# Side-chain changes in a nanobody against a fibronectin type-III domain

The target, a fibronectin type-III domain-containing protein from Euteleosteomorpha, presents a site made largely of β-strands. Its chemical problem is one of mixed character: backbone hydrogen-bonding groups, aliphatic side chains and charges of both signs lie close together, and a binder has to accommodate them all. Every structure and binding outcome here is an in silico prediction, with nothing measured.

Target sequence: MTTLNVKWEPADGKVKEYKVFYVPAADGAAEAMETVAATATTTVLNGLLPDTLYTVSLVPVYEVGDGQKQSENGKTSKTG

Starting nanobody (VHH): EVQLVESGGGLVQAGGSLRLSCVASGINVRDNSLAWYRQPPGNERDWVATIFSRLILDADSVKGRFTVSRDNAKNTLYLQMNSLEPEDTATYYCWDNDNKIWGQGTLVTVSS

Backbone model:
């Protein structure tokens, strides 16, 4: 079992919540999503495949709709 | 030409702290995807953390102990390392993911 730590600066404006998407960077995997509170600036993604490159995306959600998506890649640890 | 120069490495006792710096030229640290990697002796380079825009990703092995940050005015990327363990001993490298450029590295040795 491996994890990734995600941290972010609060988005501008009145955020209602954040959507955190994650998926192995290789095509064909199902994208997973977690929703976190507007006050959150961190989360831990659990149960990830080891030694695997993930694309992680953060979307602030406003009353009027979703804000700008920010994405970056991280790689999980080898389990041995 | 893009250049990354790391500094701040050294010898530290277990439980101690160090701050590494990566001074960039030819890019703005604000606008680029930048990362820290480390290479333990005799091993492959391992990803430690990445920062781009408002988003930071950290490897599981450094959870809660390392903090990546940047100072846009000084065009510098930092890695604050706390609660250091002997297994953190490695050469630490700054990486520009957009230009595919490595720094020369700075050695961190953690003694028990």

Residues are numbered sequentially along each chain, not by an antibody scheme. In the starting model, the nanobody's CDR2 runs alongside the target, with binder Arg54, Ile56 and Asp58 pairing backbone to backbone with target Glu9, Lys7 and Asn5. Each trial changes the nanobody and is compared with the parent sequence, the best design up to that point.

Trial 1. L57Y is expected to hurt binding badly. In the parent, this CDR2 leucine nestles against target Val6, Val56, Glu72 and Asn73, whereas the variant cannot be placed with confidence. A rigid ring with a polar tip may be a poor fit beside the two valines.

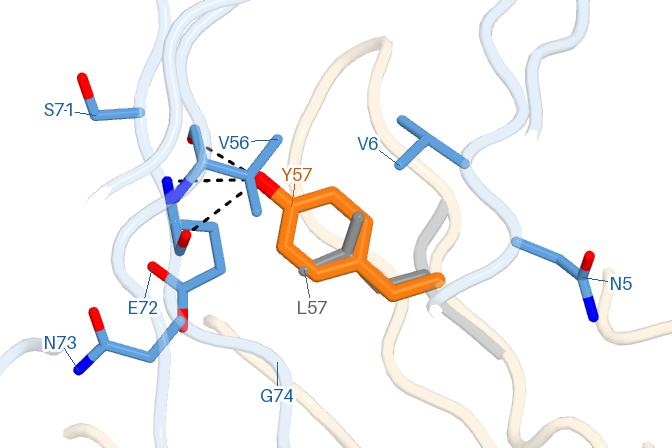
L57Y near target Val6, Val56, Glu72 and Asn73, with the old side chain gray, the new one orange and target residues blue. The close-ups each come from a single predicted structure, whose polar contacts are dashed; some don't hold up in repeat predictions, and the text doesn't count them.

Trial 2. N28T/S33T/D98N ranks far lower, with no reliable binding geometry. Of the three original residues, only Ser33 in CDR1 consistently engages the target, through a hydrogen bond to its Glu72. Threonine's extra methyl could disturb that bond, but the changes are not tested separately.

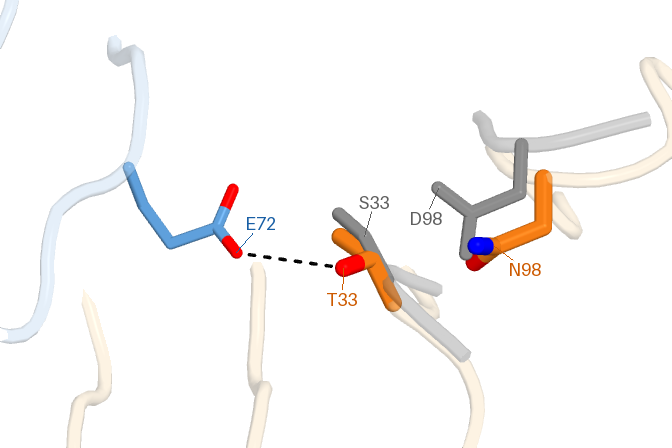
S33T and D98N, shown with target Glu72.

Trial 3. S33K/R54H/L57K ranks much lower and leaves the pose uncertain. The parent's Arg54 forms a salt bridge with target Asp12 and a hydrogen bond to the backbone of target Pro10, which the shorter, mostly neutral histidine is unlikely to reproduce. The lysines replace the serine bonded to target Glu72 and the leucine beside the target's valines, so several losses may combine.

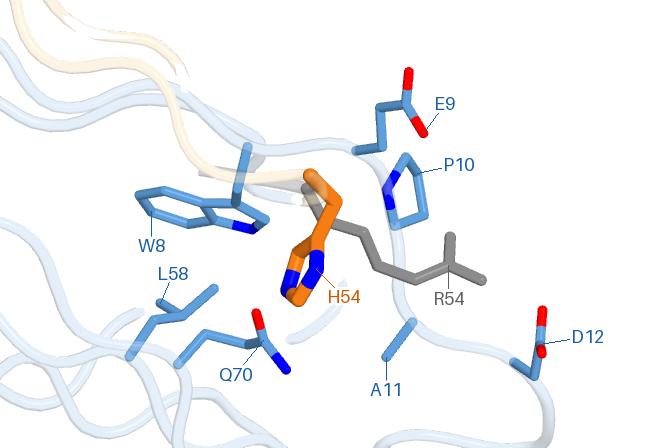
R54H superimposed on the parent pose, near target Glu9, Pro10 and Asp12.

Trial 4. L55G is expected to hurt considerably. Leu55 in CDR2 rests against target Ser71 and Glu72, and without its side chain the complex is no longer modelled confidently. Even polar residues offer carbon surface to cover, and glycine probably gives up that packing while loosening the loop.

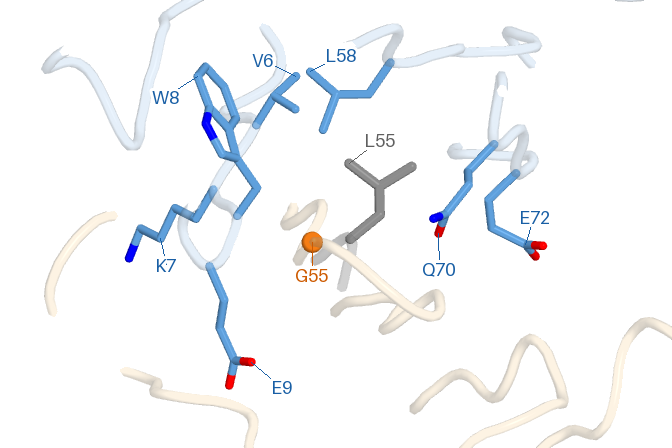
L55G with target Gln70, Glu72 and the stretch from Val6 to Glu9.

Trial 5. With T50V/L55E/I56T, the design ranks far lower and has no dependable pose. In the parent, Thr50 and Leu55 both touch target Glu72, while Ile56 lies against target Lys7. An acid at binder position 55 could repel Glu72, although the other two changes may also contribute.

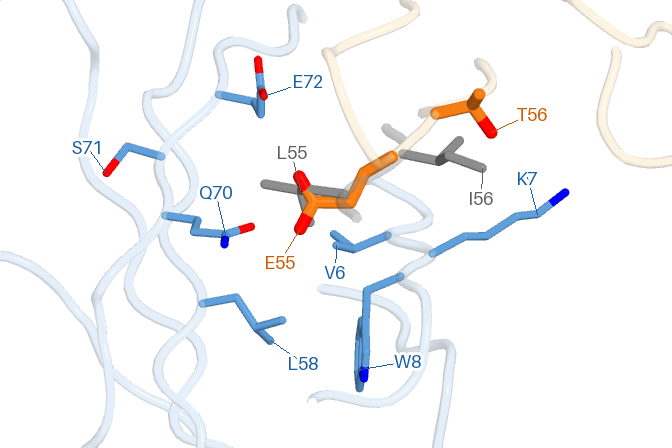
L55E and I56T near target Lys7, Ser71 and Glu72.

Trial 6. S33R/L55I/I56M also ranks far lower. Arginine might in principle pair with target Glu72 in place of the serine hydrogen bond, and the other changes keep hydrophobic groups by target Ser71 and Lys7. Yet no convincing complex emerges, and the contacts do not reveal which change is responsible.

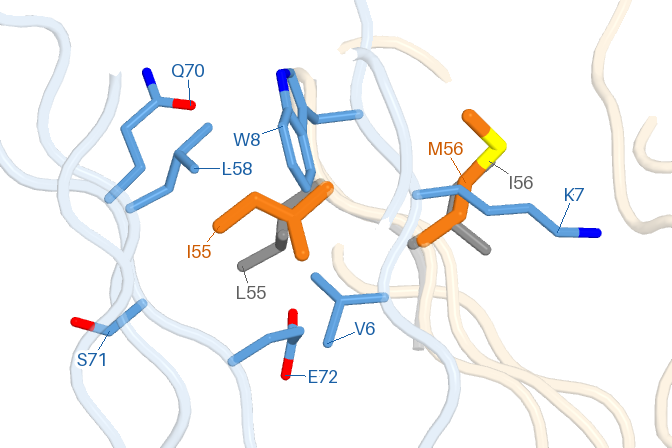
L55I and I56M near target Lys7, Ser71 and Glu72.

Trial 7. I56G is expected to hurt, though less severely than the preceding changes. Ile56 both pairs with the backbone of target Lys7 and leans on that residue; the variant's placement is uncertain. Glycine keeps the backbone groups, so the likely cost is lost packing and a weaker preference for an extended strand.

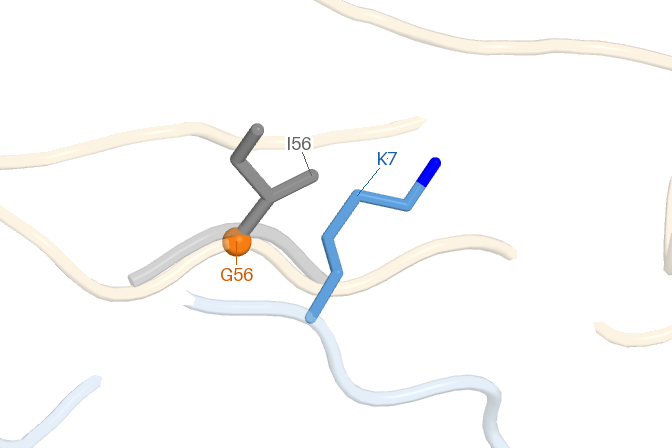
I56G beside target Lys7.

Trial 8. L57I ranks far lower, and the model cannot settle on a pose. Isoleucine matches leucine in size and hydrophobicity but branches nearer the backbone. The patch around target Val6 and Val56 therefore seems to select for shape as well as nonpolar character.

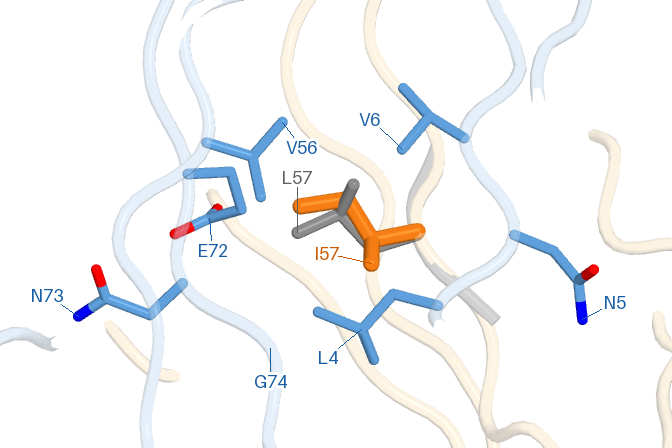
L57I among target Val6, Val56, Glu72 and Asn73.

Trial 9. A large drop in rank follows S33Y/F52Y/R54E, with no trustworthy pose. Two tyrosines replace residues that contact target Glu72, and an acid replaces the arginine paired with target Asp12. Charge repulsion and crowding are both plausible causes.

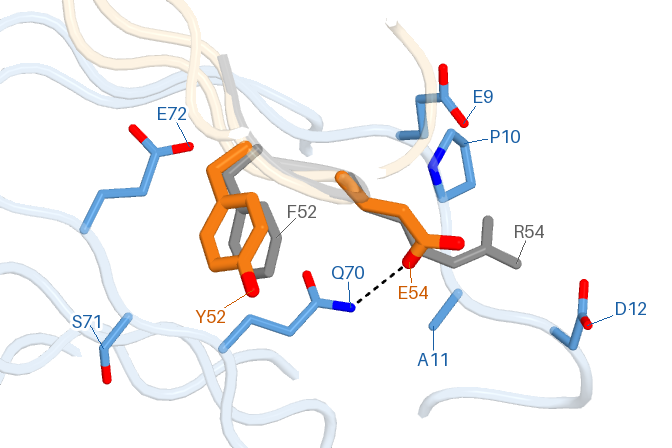
R54E and F52Y with target Glu9, Asp12, Gln70 and Glu72.

Trial 10. F52L/R54F/D58H is expected to hurt greatly, and its geometry is unresolved. Besides altering the side chain against target Glu72, it removes the charges behind two salt bridges, binder Arg54 to target Asp12 and binder Asp58 to target Lys7. Their loss may matter, but neither is isolated.

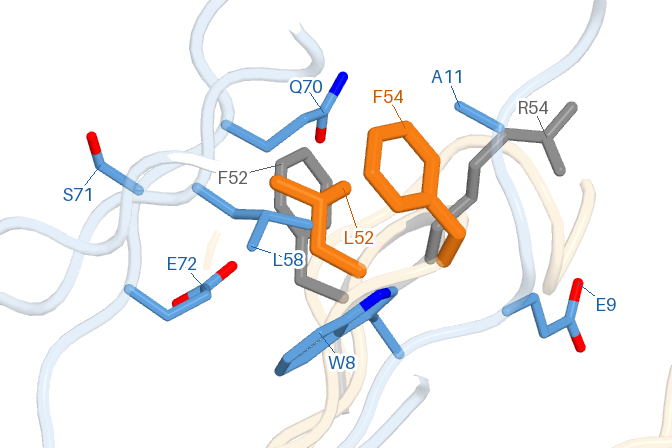
R54F and F52L near target Glu9, Gln70 and Glu72.

Trial 11. F52G ranks far higher and becomes the parent sequence. The CDR2 phenylalanine lay against target Glu72, which glycine only grazes. Binder Thr50 gains a hydrogen bond to the backbone of target Asn73, while binder Asp60 loses its bond to target Thr3. Removing the ring, or adding backbone freedom, may let the loop settle better against the target's strand.

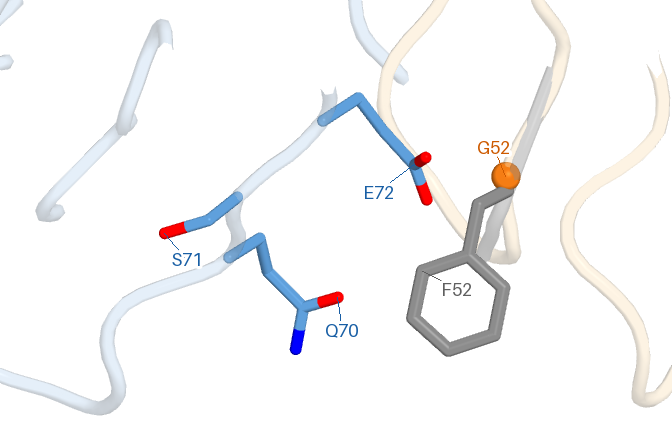
F52G beside target Gln70, Ser71 and Glu72.

Trial 12. L57Q ranks far below the new parent and gives no credible pose. Glutamine puts an amide where leucine met target Val6 and Val56. Those nonpolar side chains offer it no hydrogen bonds, so shielding it from water is probably costly.

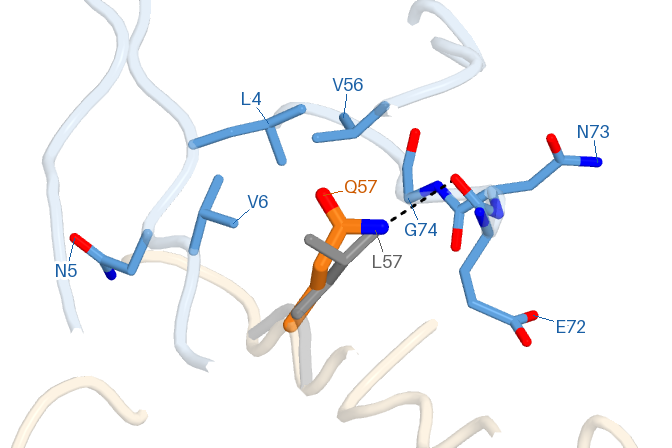
L57Q among target Val6, Val56, Glu72 and Asn73.

Trial 13. L57G is expected to hurt a great deal, again leaving the placement in doubt. Nothing remains of the side chain that reached target Val6, Val56, Glu72 and Asn73. Together with the other replacements here, this suggests a space that needs filling and that leucine fits closely.

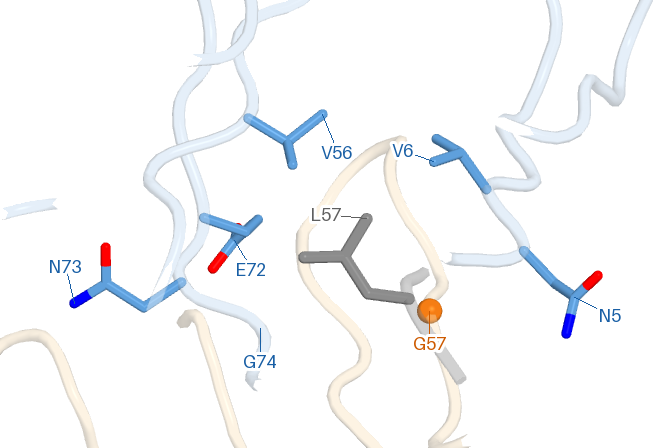
L57G with target Val6, Val56, Glu72 and Asn73.

Trial 14. I56W/L57R/A59L ranks much lower, without a confident complex. It enlarges three CDR2 residues: the one against target Lys7, the one beside the target's valines, and Ala59, whose backbone bonds to target Asn5 in the starting model. Losing Leu57 could suffice, so little can be inferred about the other two.

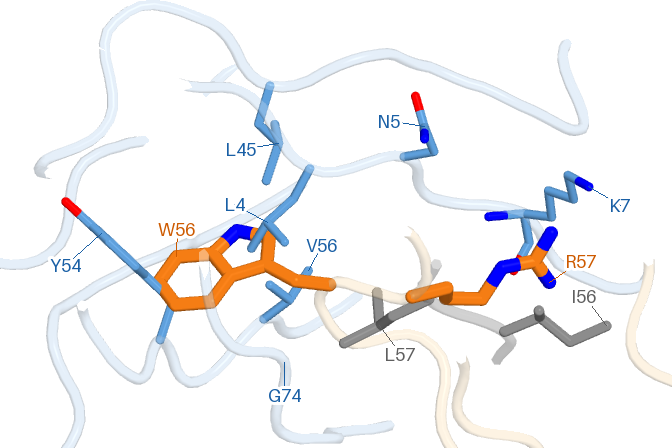
I56W and L57R overlaid on the parent pose, near target Asn5, Lys7 and Val56.

Trial 15. D58E/D98N/K100R is expected to help, and all three changes enter the parent sequence. Glu58 keeps the backbone pairing with target Asn5 and the salt bridge with target Lys7. It gives up aspartate's other contacts with Asn5 and lies along Lys7 instead, while binder Asp60 regains its bond to target Thr3. The longer acid may suit the lysine better. CDR3 positions 98 and 100 make no lasting target contact before or after, but indirect effects cannot be excluded.

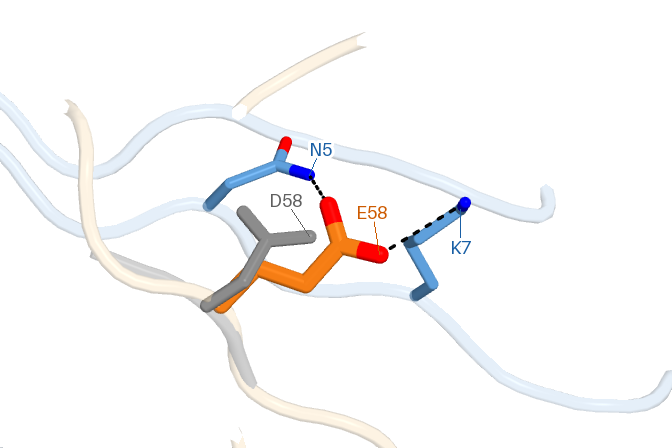
D58E with target Asn5 and Lys7.

Trial 16. G52F/S53G/E58D ranks far lower. The restored phenylalanine again meets target Glu72, and Asp58 shifts its packing back to target Asn5 while keeping the salt bridge. Gly53 loses serine's hydrogen bond to target Gln70, and binder Thr50 loses its bond to target Asn73. The result agrees with trial 11, although all three changes may contribute.

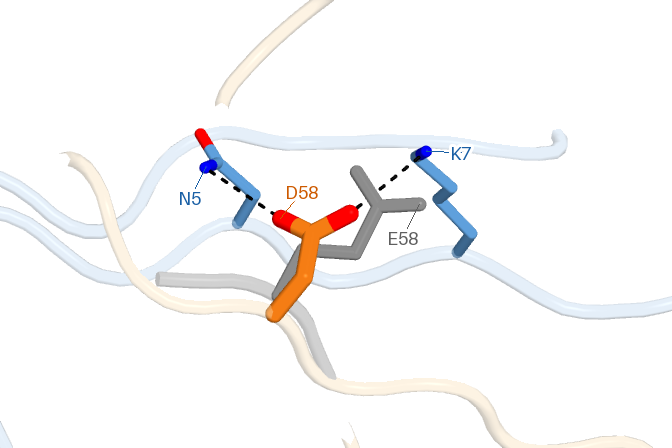
E58D with target Asn5 and Lys7.

Trial 17. G52A/R54N/I56V is expected to hurt substantially. Ala52 restores contact with target Glu72, and Val56 keeps isoleucine's interactions with target Lys7. Asn54 still pairs with the backbone of target Glu9 but turns to target Gln70, giving up the links to target Pro10 and Asp12. Binder Asp60 gains contacts with target Thr3 and Ser77. The lost arginine interactions are a plausible cause, though not an isolated one.

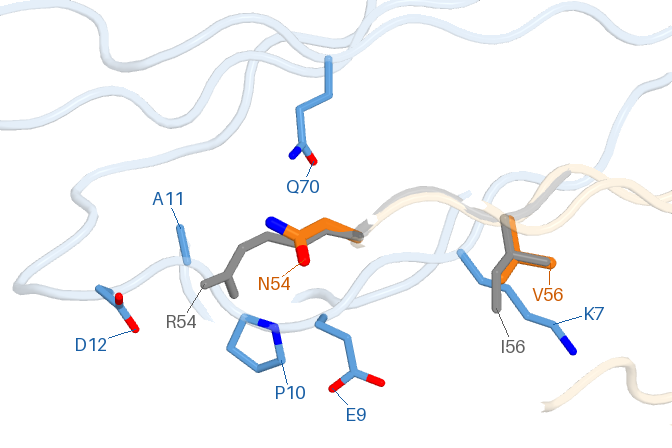
R54N and I56V near target Lys7, Glu9, Asp12 and Gln70.

The best design is the one from trial 15, carrying F52G/D58E/D98N/K100R. It ranks far above the start, and its interface is predicted with confidence.

Final nanobody: EVQLVESGGGLVQAGGSLRLSCVASGINVRDNSLAWYRQPPGNERDWVATIGSRLILEADSVKGRFTVSRDNAKNTLYLQMNSLEPEDTATYYCWDNNNRIWGQGTLVTVSS

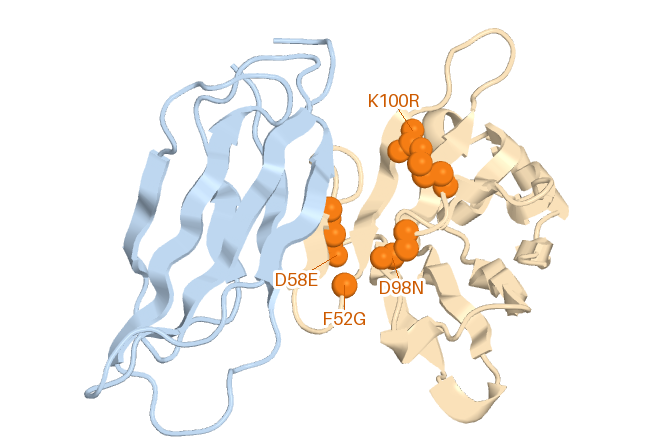
The final complex, with the target pale blue, the binder pale orange and side chains that differ from the start as orange spheres.

Against this target, the predictions favor a CDR2 that pairs with the backbone of target Asn5, Lys7 and Glu9. Single changes give the firmest guidance: leucine at binder position 57 against the target's valines, glycine over phenylalanine at 52, and the packing side chains of Leu55 and Ile56 over glycine.

Combined changes suggest, less directly, arginine at binder position 54 for target Asp12, glutamate at 58 for target Lys7, and serines at 33 and 53 for target Glu72 and Gln70. Binder Thr50 adds a bond to the backbone of target Asn73. The nanobody framework also contributes, with Trp47 against target Leu4, Gly74 and Lys75, and Glu44 forming a salt bridge with target Lys78, though neither is varied.

The predictions argue against bulk at binder position 52, stripping the side chain from 55 or 56, giving up the charges at 54 and 58, and replacing Leu57, even with isoleucine.